Designing a minibinder against a cyanobacterial hydrogenase maturation protease

Target, the hydrogenase maturation protease from Cyanobacteriota: MWHEQKILVIQPGNNAESLRSGIEQVRSRFPMAQIVLLCTAQLSRMALSIVDINQVLVHCAIDETGLSGAPERLLNLIELLRVEQFEAAIVLPDENRSPYSFAYLCYLAEIPVRIGVSCEFGGGVLSQCGASLEELLERVQEAA

Starting binder: MSRLEEFENDPEAIKLSRELKRNFDKIFERLGENPELGEEDAEKYKELGRWIRRMRRKVREFLERRRRQ

Modelled complex:
Amino acid sequence: MWHEQKILVIQPGNNAESLRSGIEQVRSRFPMAQIVLLCTAQLSRMALSIVDINQVLVHCAIDETGLSGAPERLLNLIELLRVEQFEAAIVLPDENRSPYSFAYLCYLAEIPVRIGVSCEFGGGVLSQCGASLEELLERVQEAA
Amino acid sequence: MSRLEEFENDPEAIKLSRELKRNFDKIFERLGENPELGEEDAEKYKELGRWIRRMRRKVREFLERRRRQ
Repeated sequence: MWHEQKILVIQPGNNAESLRSGIEQVRSRFPMAQIVLLCTAQLSRMALSIVDINQVLVHCAIDETGLSGAPERLLNLIELLRVEQFEAAIVLPDENRSPYSFAYLCYLAEIPVRIGVSCEFGGGVLSQCGASLEELLERVQEAA
Repeated sequence: MSRLEEFENDPEAIKLSRELKRNFDKIFERLGENPELGEEDAEKYKELGRWIRRMRRKVREFLERRRRQ
């Protein structure tokens, strides 16, 4: 049975084309979902104009190098994500960024479905992984 | 005053945050290794799983305690 979902989408890098493609795929599968995008400050300035999302979240724990090393920033970000009670998180593919740090962030925020494109072993921090975002989204949609 | 500044001034939050940072650093180290596993590598990944579950429980307990205050 399909229902409205609150979905976190994480764009690890600054690639606007990857963002547009990823959000299109998510919105086509979950047309009524509340989509919150977590991204860099740089990308956030244009995100609402180029993608179909409900909210953009920018946090100082995330910068051009990925998750920032300041420890209290990570804990604060985990709290913010946990309070939102997302049903799923999707880490968008990026050529230069591994999804696993972001997947672990979502695991700590207790997001039950954590999707990322990867061929590497991730120790269970991704609840679903594979080579194609389209395939992964189909599996999430069928499980809902 | 933001919630981030509140964490920066809480000794318990600082301690947990440092443990969390080591945890993230360790995760990145392990995920960068070759995925073809020998027997000793399998034990490292079982330990990693226990470690990440323990960290999630610590974070959950800390954040739930703070919410009640």

Every structure here, and every gain, loss or lack of effect, was estimated by computation rather than measured.

1. The first step combined S17T and F24E in binder helix 2 with R56L in helix 3. Ser17 had touched target Pro71 and Glu72, Phe24 a largely hydrophobic patch including target Leu67, Tyr104 and Leu108, and Arg56 target Tyr107, Leu108 and Glu110. The modelled interface deteriorated sharply, leaving no reliable pose. Burying a carboxylate at position 24 was plausibly costly, though any of the three could have contributed.

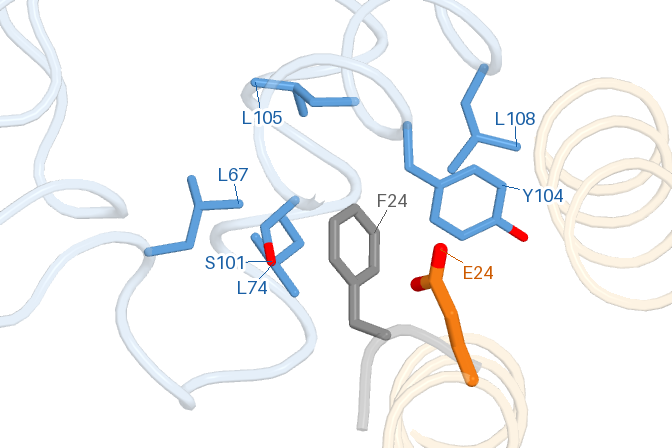
F24E, overlaid on the earlier pose, with the old side chain gray, the new one orange, and target residues including Leu67, Tyr104 and Leu108 blue. Dashes in these pictures mark polar contacts in a single prediction; some don't hold up in repeat predictions, and the text doesn't count them.

2. A13M in helix 2 was paired with I52W in helix 3. Ala13 had grazed target Leu75, while Ile52 lay against target Tyr104 and Tyr107. Predicted affinity was lower. Met13 reached target Glu72 and Leu75, and Trp52 added target Gly123 and Val125. The extra contacts did not explain the loss, though the larger side chains may have crowded the site.

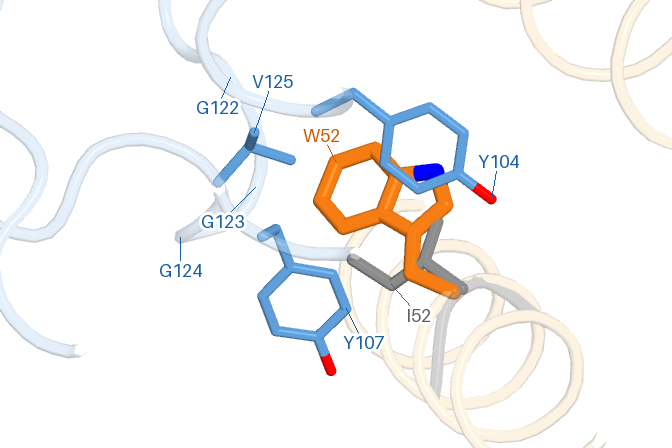
I52W beside target Tyr104, Tyr107, Gly123 and Val125.

3. R56V alone replaced the arginine lying along target Tyr107, Leu108 and Glu110. It was predicted to be strongly deleterious, and the binder could not be placed with confidence. Short, branched valine probably could not span these residues, and it offered no charge to complement the glutamate.

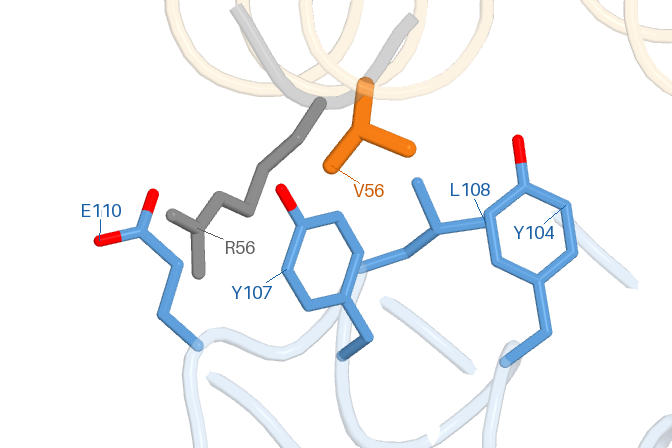
R56V overlaid on the earlier pose, near target Tyr107, Leu108 and Glu110.

4. Y45R changed a helix 3 tyrosine that rested on target Phe121, a loop residue. The modelled interface improved, and this variant became the current lead. Arg45 kept the contact, while binder Arg3 settled against target Glu79. A cation can interact favorably with an aromatic face, but the contacts alone did not establish that explanation.

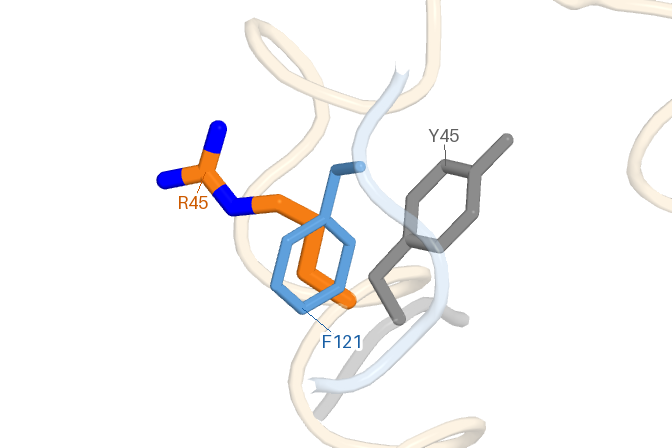
Y45R next to target Phe121.

5. K21Q and I52L came next. Lys21, in helix 2, had touched target Pro71, and Ile52 had met target Tyr104, Tyr107 and Gly123. By the model, the variant was far less likely to bind, and no dependable pose emerged. Either the lost charge or the altered branching could have been responsible.

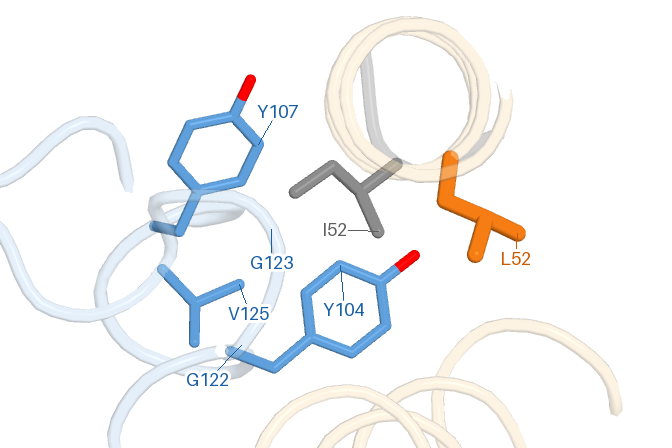
I52L overlaid on the earlier pose, near target Tyr104, Tyr107 and Gly123.

6. This step joined L20Y in helix 2 to R56D and L63F in helix 3. Leu20 had nestled against target Leu74, Leu75 and Ile78, Arg56 against target Tyr107, Leu108 and Glu110, and Leu63 against target Glu79. The combination was expected to hurt badly and gave no trustworthy complex. Asp56 would bring negative charge toward target Glu110, although the two added rings might also have fitted poorly.

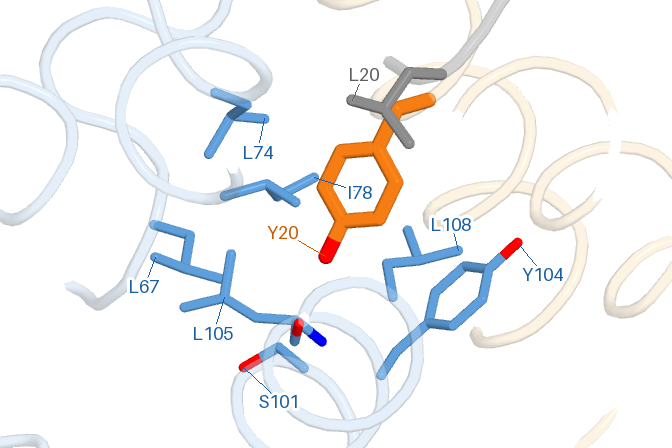
L20Y among target Leu74, Ile78, Tyr104 and Leu108.

7. N23T and R30F in helix 2 accompanied R60H in helix 3. Asn23 had hydrogen-bonded to target Tyr104, Arg30 had no stable partner, and Arg60 formed a salt bridge with target Glu110 while sitting near target Arg82. Predicted affinity was higher, so all three were carried forward. Thr23 kept the hydrogen bond, Phe30 found no consistent contact, and His60 hydrogen-bonded to both target Arg82 and Glu110. Relief of charge repulsion was a plausible reason, but no substitution was tested alone.

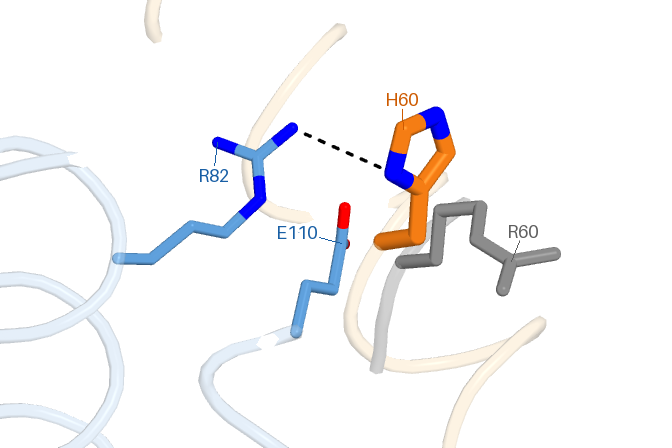
R60H with target Arg82 and Glu110.

8. L31M and L63M exchanged a helix 2 leucine touching target Tyr100 and a helix 3 leucine touching target Glu79 and Arg82. The pair was predicted to be neutral, and the current lead stayed. Met31 additionally reached target Phe121 and Met63 target Leu75, but binder Arg56 lost target Leu108. Flexible methionine seemed an adequate stand-in at both sites.

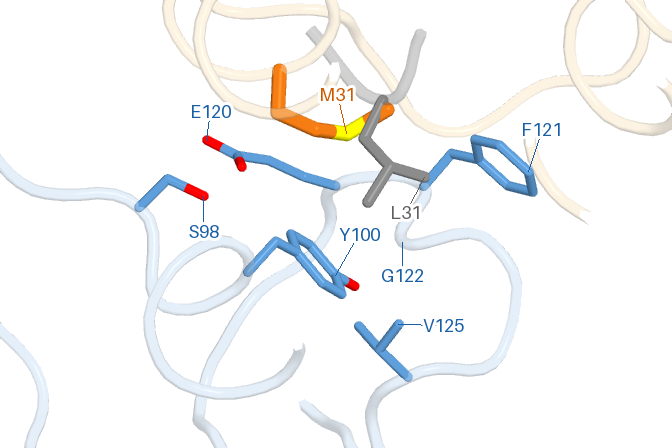
L31M near target Tyr100, Phe121 and Gly122.

9. S17G removed the small side chain facing target Pro71 and Glu72. The modelled interface was about as good as before, and the substitution was not kept. Gly17 only brushed the proline, suggesting that the serine's contacts contributed little.

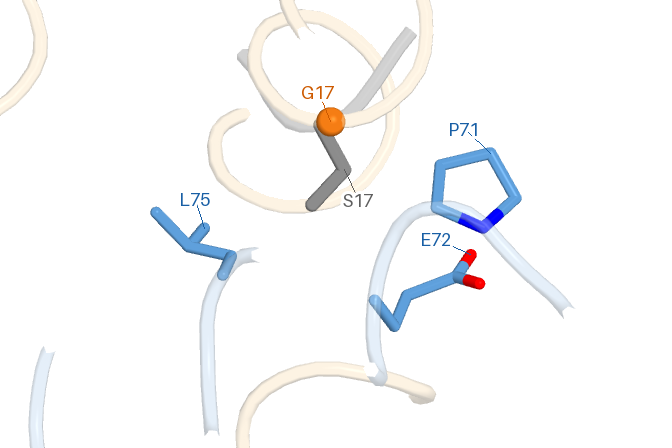
S17G opposite target Pro71, Glu72 and Leu75.

10. F24Y added a hydroxyl to the ring surrounded by target Leu67, Leu74, Ser101, Tyr104, Leu105 and Leu108. It was expected neither to help nor to hurt, so Phe24 remained. Tyr24 hydrogen-bonded to the backbone of target Ser101 and Leu105 but lost packing against Leu105 and Leu108. The new bonds may merely have repaid the cost of burying a polar group.

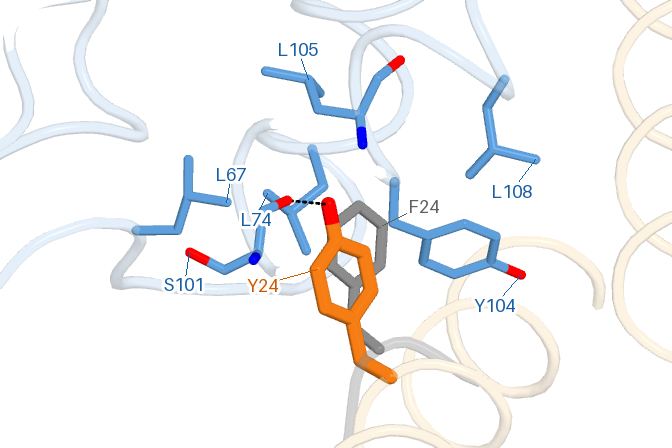
F24Y amid target Leu67, Ser101, Tyr104, Leu105 and Leu108.

11. R56K swapped one cation for another. In the current lead, Arg56 hydrogen-bonded to the backbone of target Tyr107 and lay against Tyr107, Leu108 and Glu110. Predicted affinity was much lower. Lys56 retained the first two packing partners but lost the glutamate and the backbone bond, and binder Thr23 lost its hydrogen bond to target Tyr104. Read with step 3, this suggested that arginine's reach and broad guanidinium group mattered beyond charge alone.

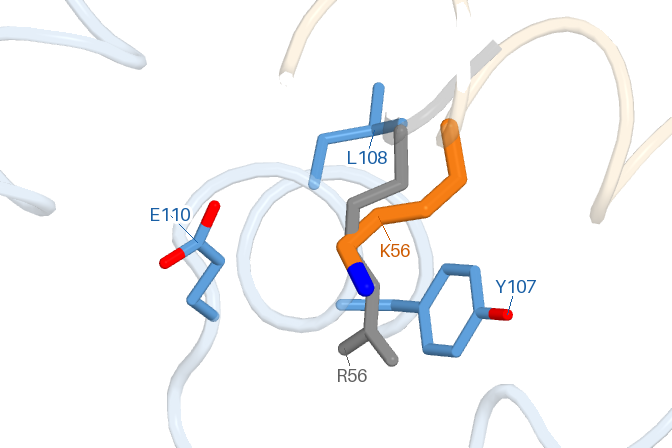
R56K alongside target Tyr107, Leu108 and Glu110.

12. R45Y restored the tyrosine at target Phe121, while R53Q changed a helix 3 arginine that only skimmed target Tyr107. The variant was about equally likely to bind, by the model, and was set aside. Both new residues made the same contacts as the old ones. The advantage of Arg45 in step 4 may therefore have depended on its background, or been offset here by Gln53.

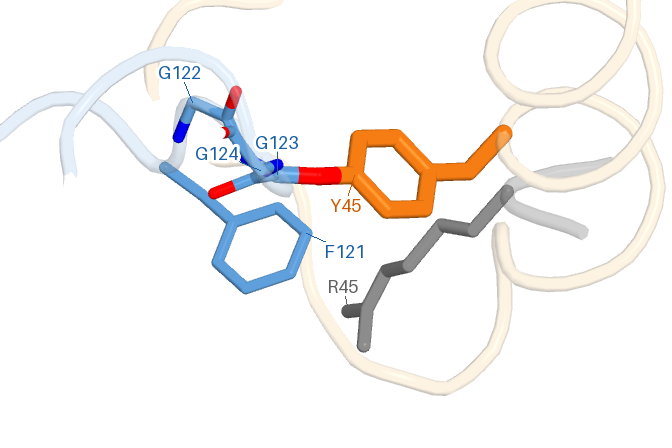
R45Y beside target Phe121 and Gly122.

13. R3D, in the binder's N-terminal loop, was combined with the reversion T23N. Arg3 had formed a salt bridge with target Glu79, and Thr23 a hydrogen bond with target Tyr104. The pair was predicted to be beneficial and became the current lead. Asp3 scarcely reached target Asn76, while Asn23 kept the hydrogen bond. Binder Phe28 now engaged target Tyr100, Ser101 and Tyr104, as binder Phe24 left target Leu67 and Leu74. This aromatic repacking may have outweighed the lost salt bridge.

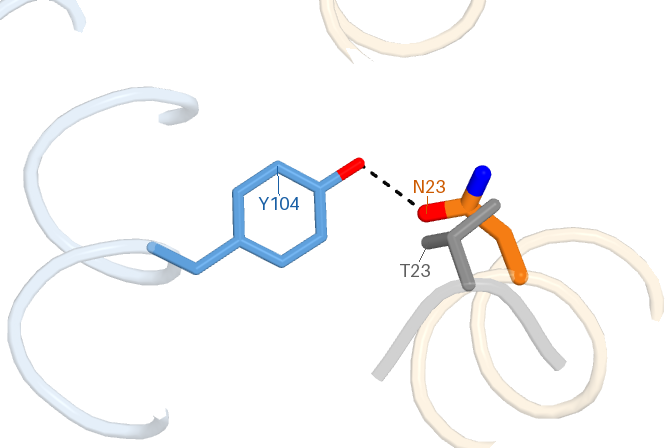
T23N next to target Tyr104.

14. S17G, K21Q and L31V all altered helix 2, where Ser17 touched target Pro71 and Glu72, Lys21 target Pro71, and Leu31 target Gly122. The modelled interface deteriorated greatly. Gly17 made little contact, Gln21 hydrogen-bonded to the backbone of target Gly69, and Val31 met target Tyr100 and Glu120. Binder Phe28 lost target Tyr100 and Tyr104, and binder Arg56 lost target Glu110. Since S17G alone had been neutral in an earlier background, the other two were likelier causes.

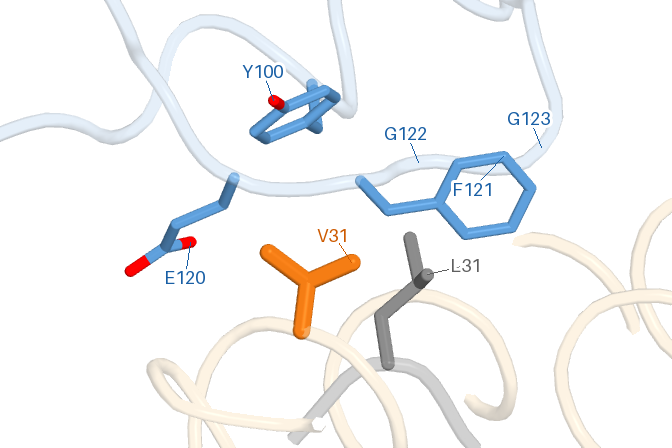
L31V near target Tyr100, Glu120 and Gly122.

15. N23T was paired with P35R, in the loop after helix 2. Asn23 had hydrogen-bonded to target Tyr104, and Pro35 had lightly touched target Glu120 and Phe121. Together they were expected to hurt. Arg35 gained a salt bridge with target Glu120, but Thr23 and binder Phe28 both fell away from target Tyr104. Thr23 had held its bond in step 7, so the loss probably depended on the accompanying residues.

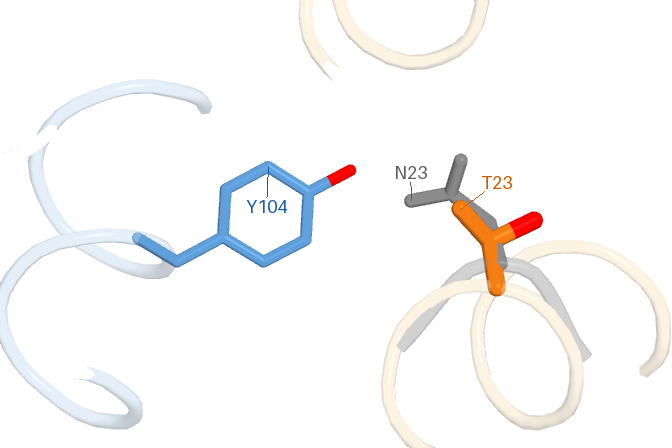
N23T beside target Tyr104.

16. K21Q and I52L were repeated on the current lead, where Lys21 touched target Pro71 and Ile52 met target Tyr104 and Tyr107. Predicted affinity was again far lower. Neither new residue held a steady contact, and binder Leu20, Ile27 and Arg56 lost target Ile78, Tyr104 and Glu110, respectively. The binder appeared to have shifted, though neither substitution could be singled out.

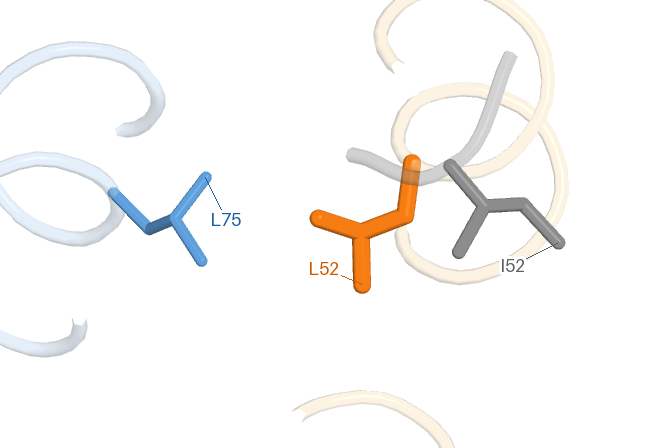
I52L and target Leu75, with the old binder overlaid on the new pose.

The best design came from step 13 and carried R3D, R30F, Y45R and R60H. Its interface was modelled with confidence, and its predicted affinity was far higher than the starting binder's.

Final binder: MSDLEEFENDPEAIKLSRELKRNFDKIFEFLGENPELGEEDAEKRKELGRWIRRMRRKVHEFLERRRRQ

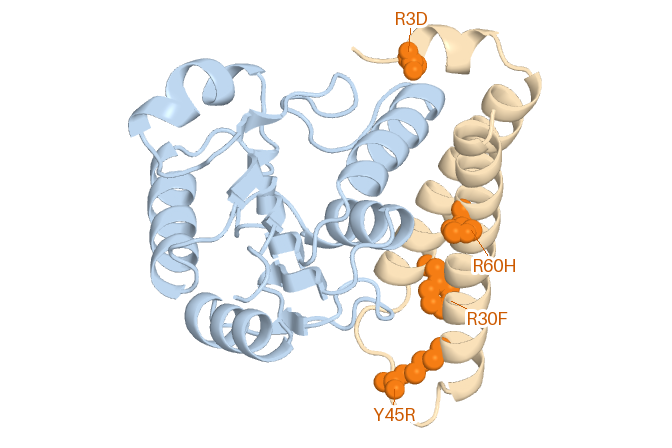
The whole final complex, with the target pale blue, the binder pale orange and side chains that differ from the start as orange spheres.

The predictions favor a binder that covers two target helices with hydrophobic side chains. Binder Phe7, Leu16, Leu20, Val59 and Phe62 gather around target Leu75, while binder Phe24, Ile27, Phe28 and Ile52 surround target Tyr104. Binder position 24 suits an aromatic ring, either phenylalanine or tyrosine, and Asn23 supplies a hydrogen bond to target Tyr104.

The clearest predicted requirement is arginine at binder position 56, across target Tyr107, Leu108 and Glu110. Nearby, the model favors designs with binder His60 between target Arg82 and Glu110 and, less consistently, binder Arg45 on target Phe121. Binder position 17 tolerates glycine, and positions 31 and 63 tolerate methionine.

The predictions argue against replacing binder Arg56, even with lysine. They also favor keeping binder Lys21 and Ile52 and avoiding an acid at position 24, although those substitutions were only tried in combinations. Added bulk or a new salt bridge did not by itself signal a better modelled interface.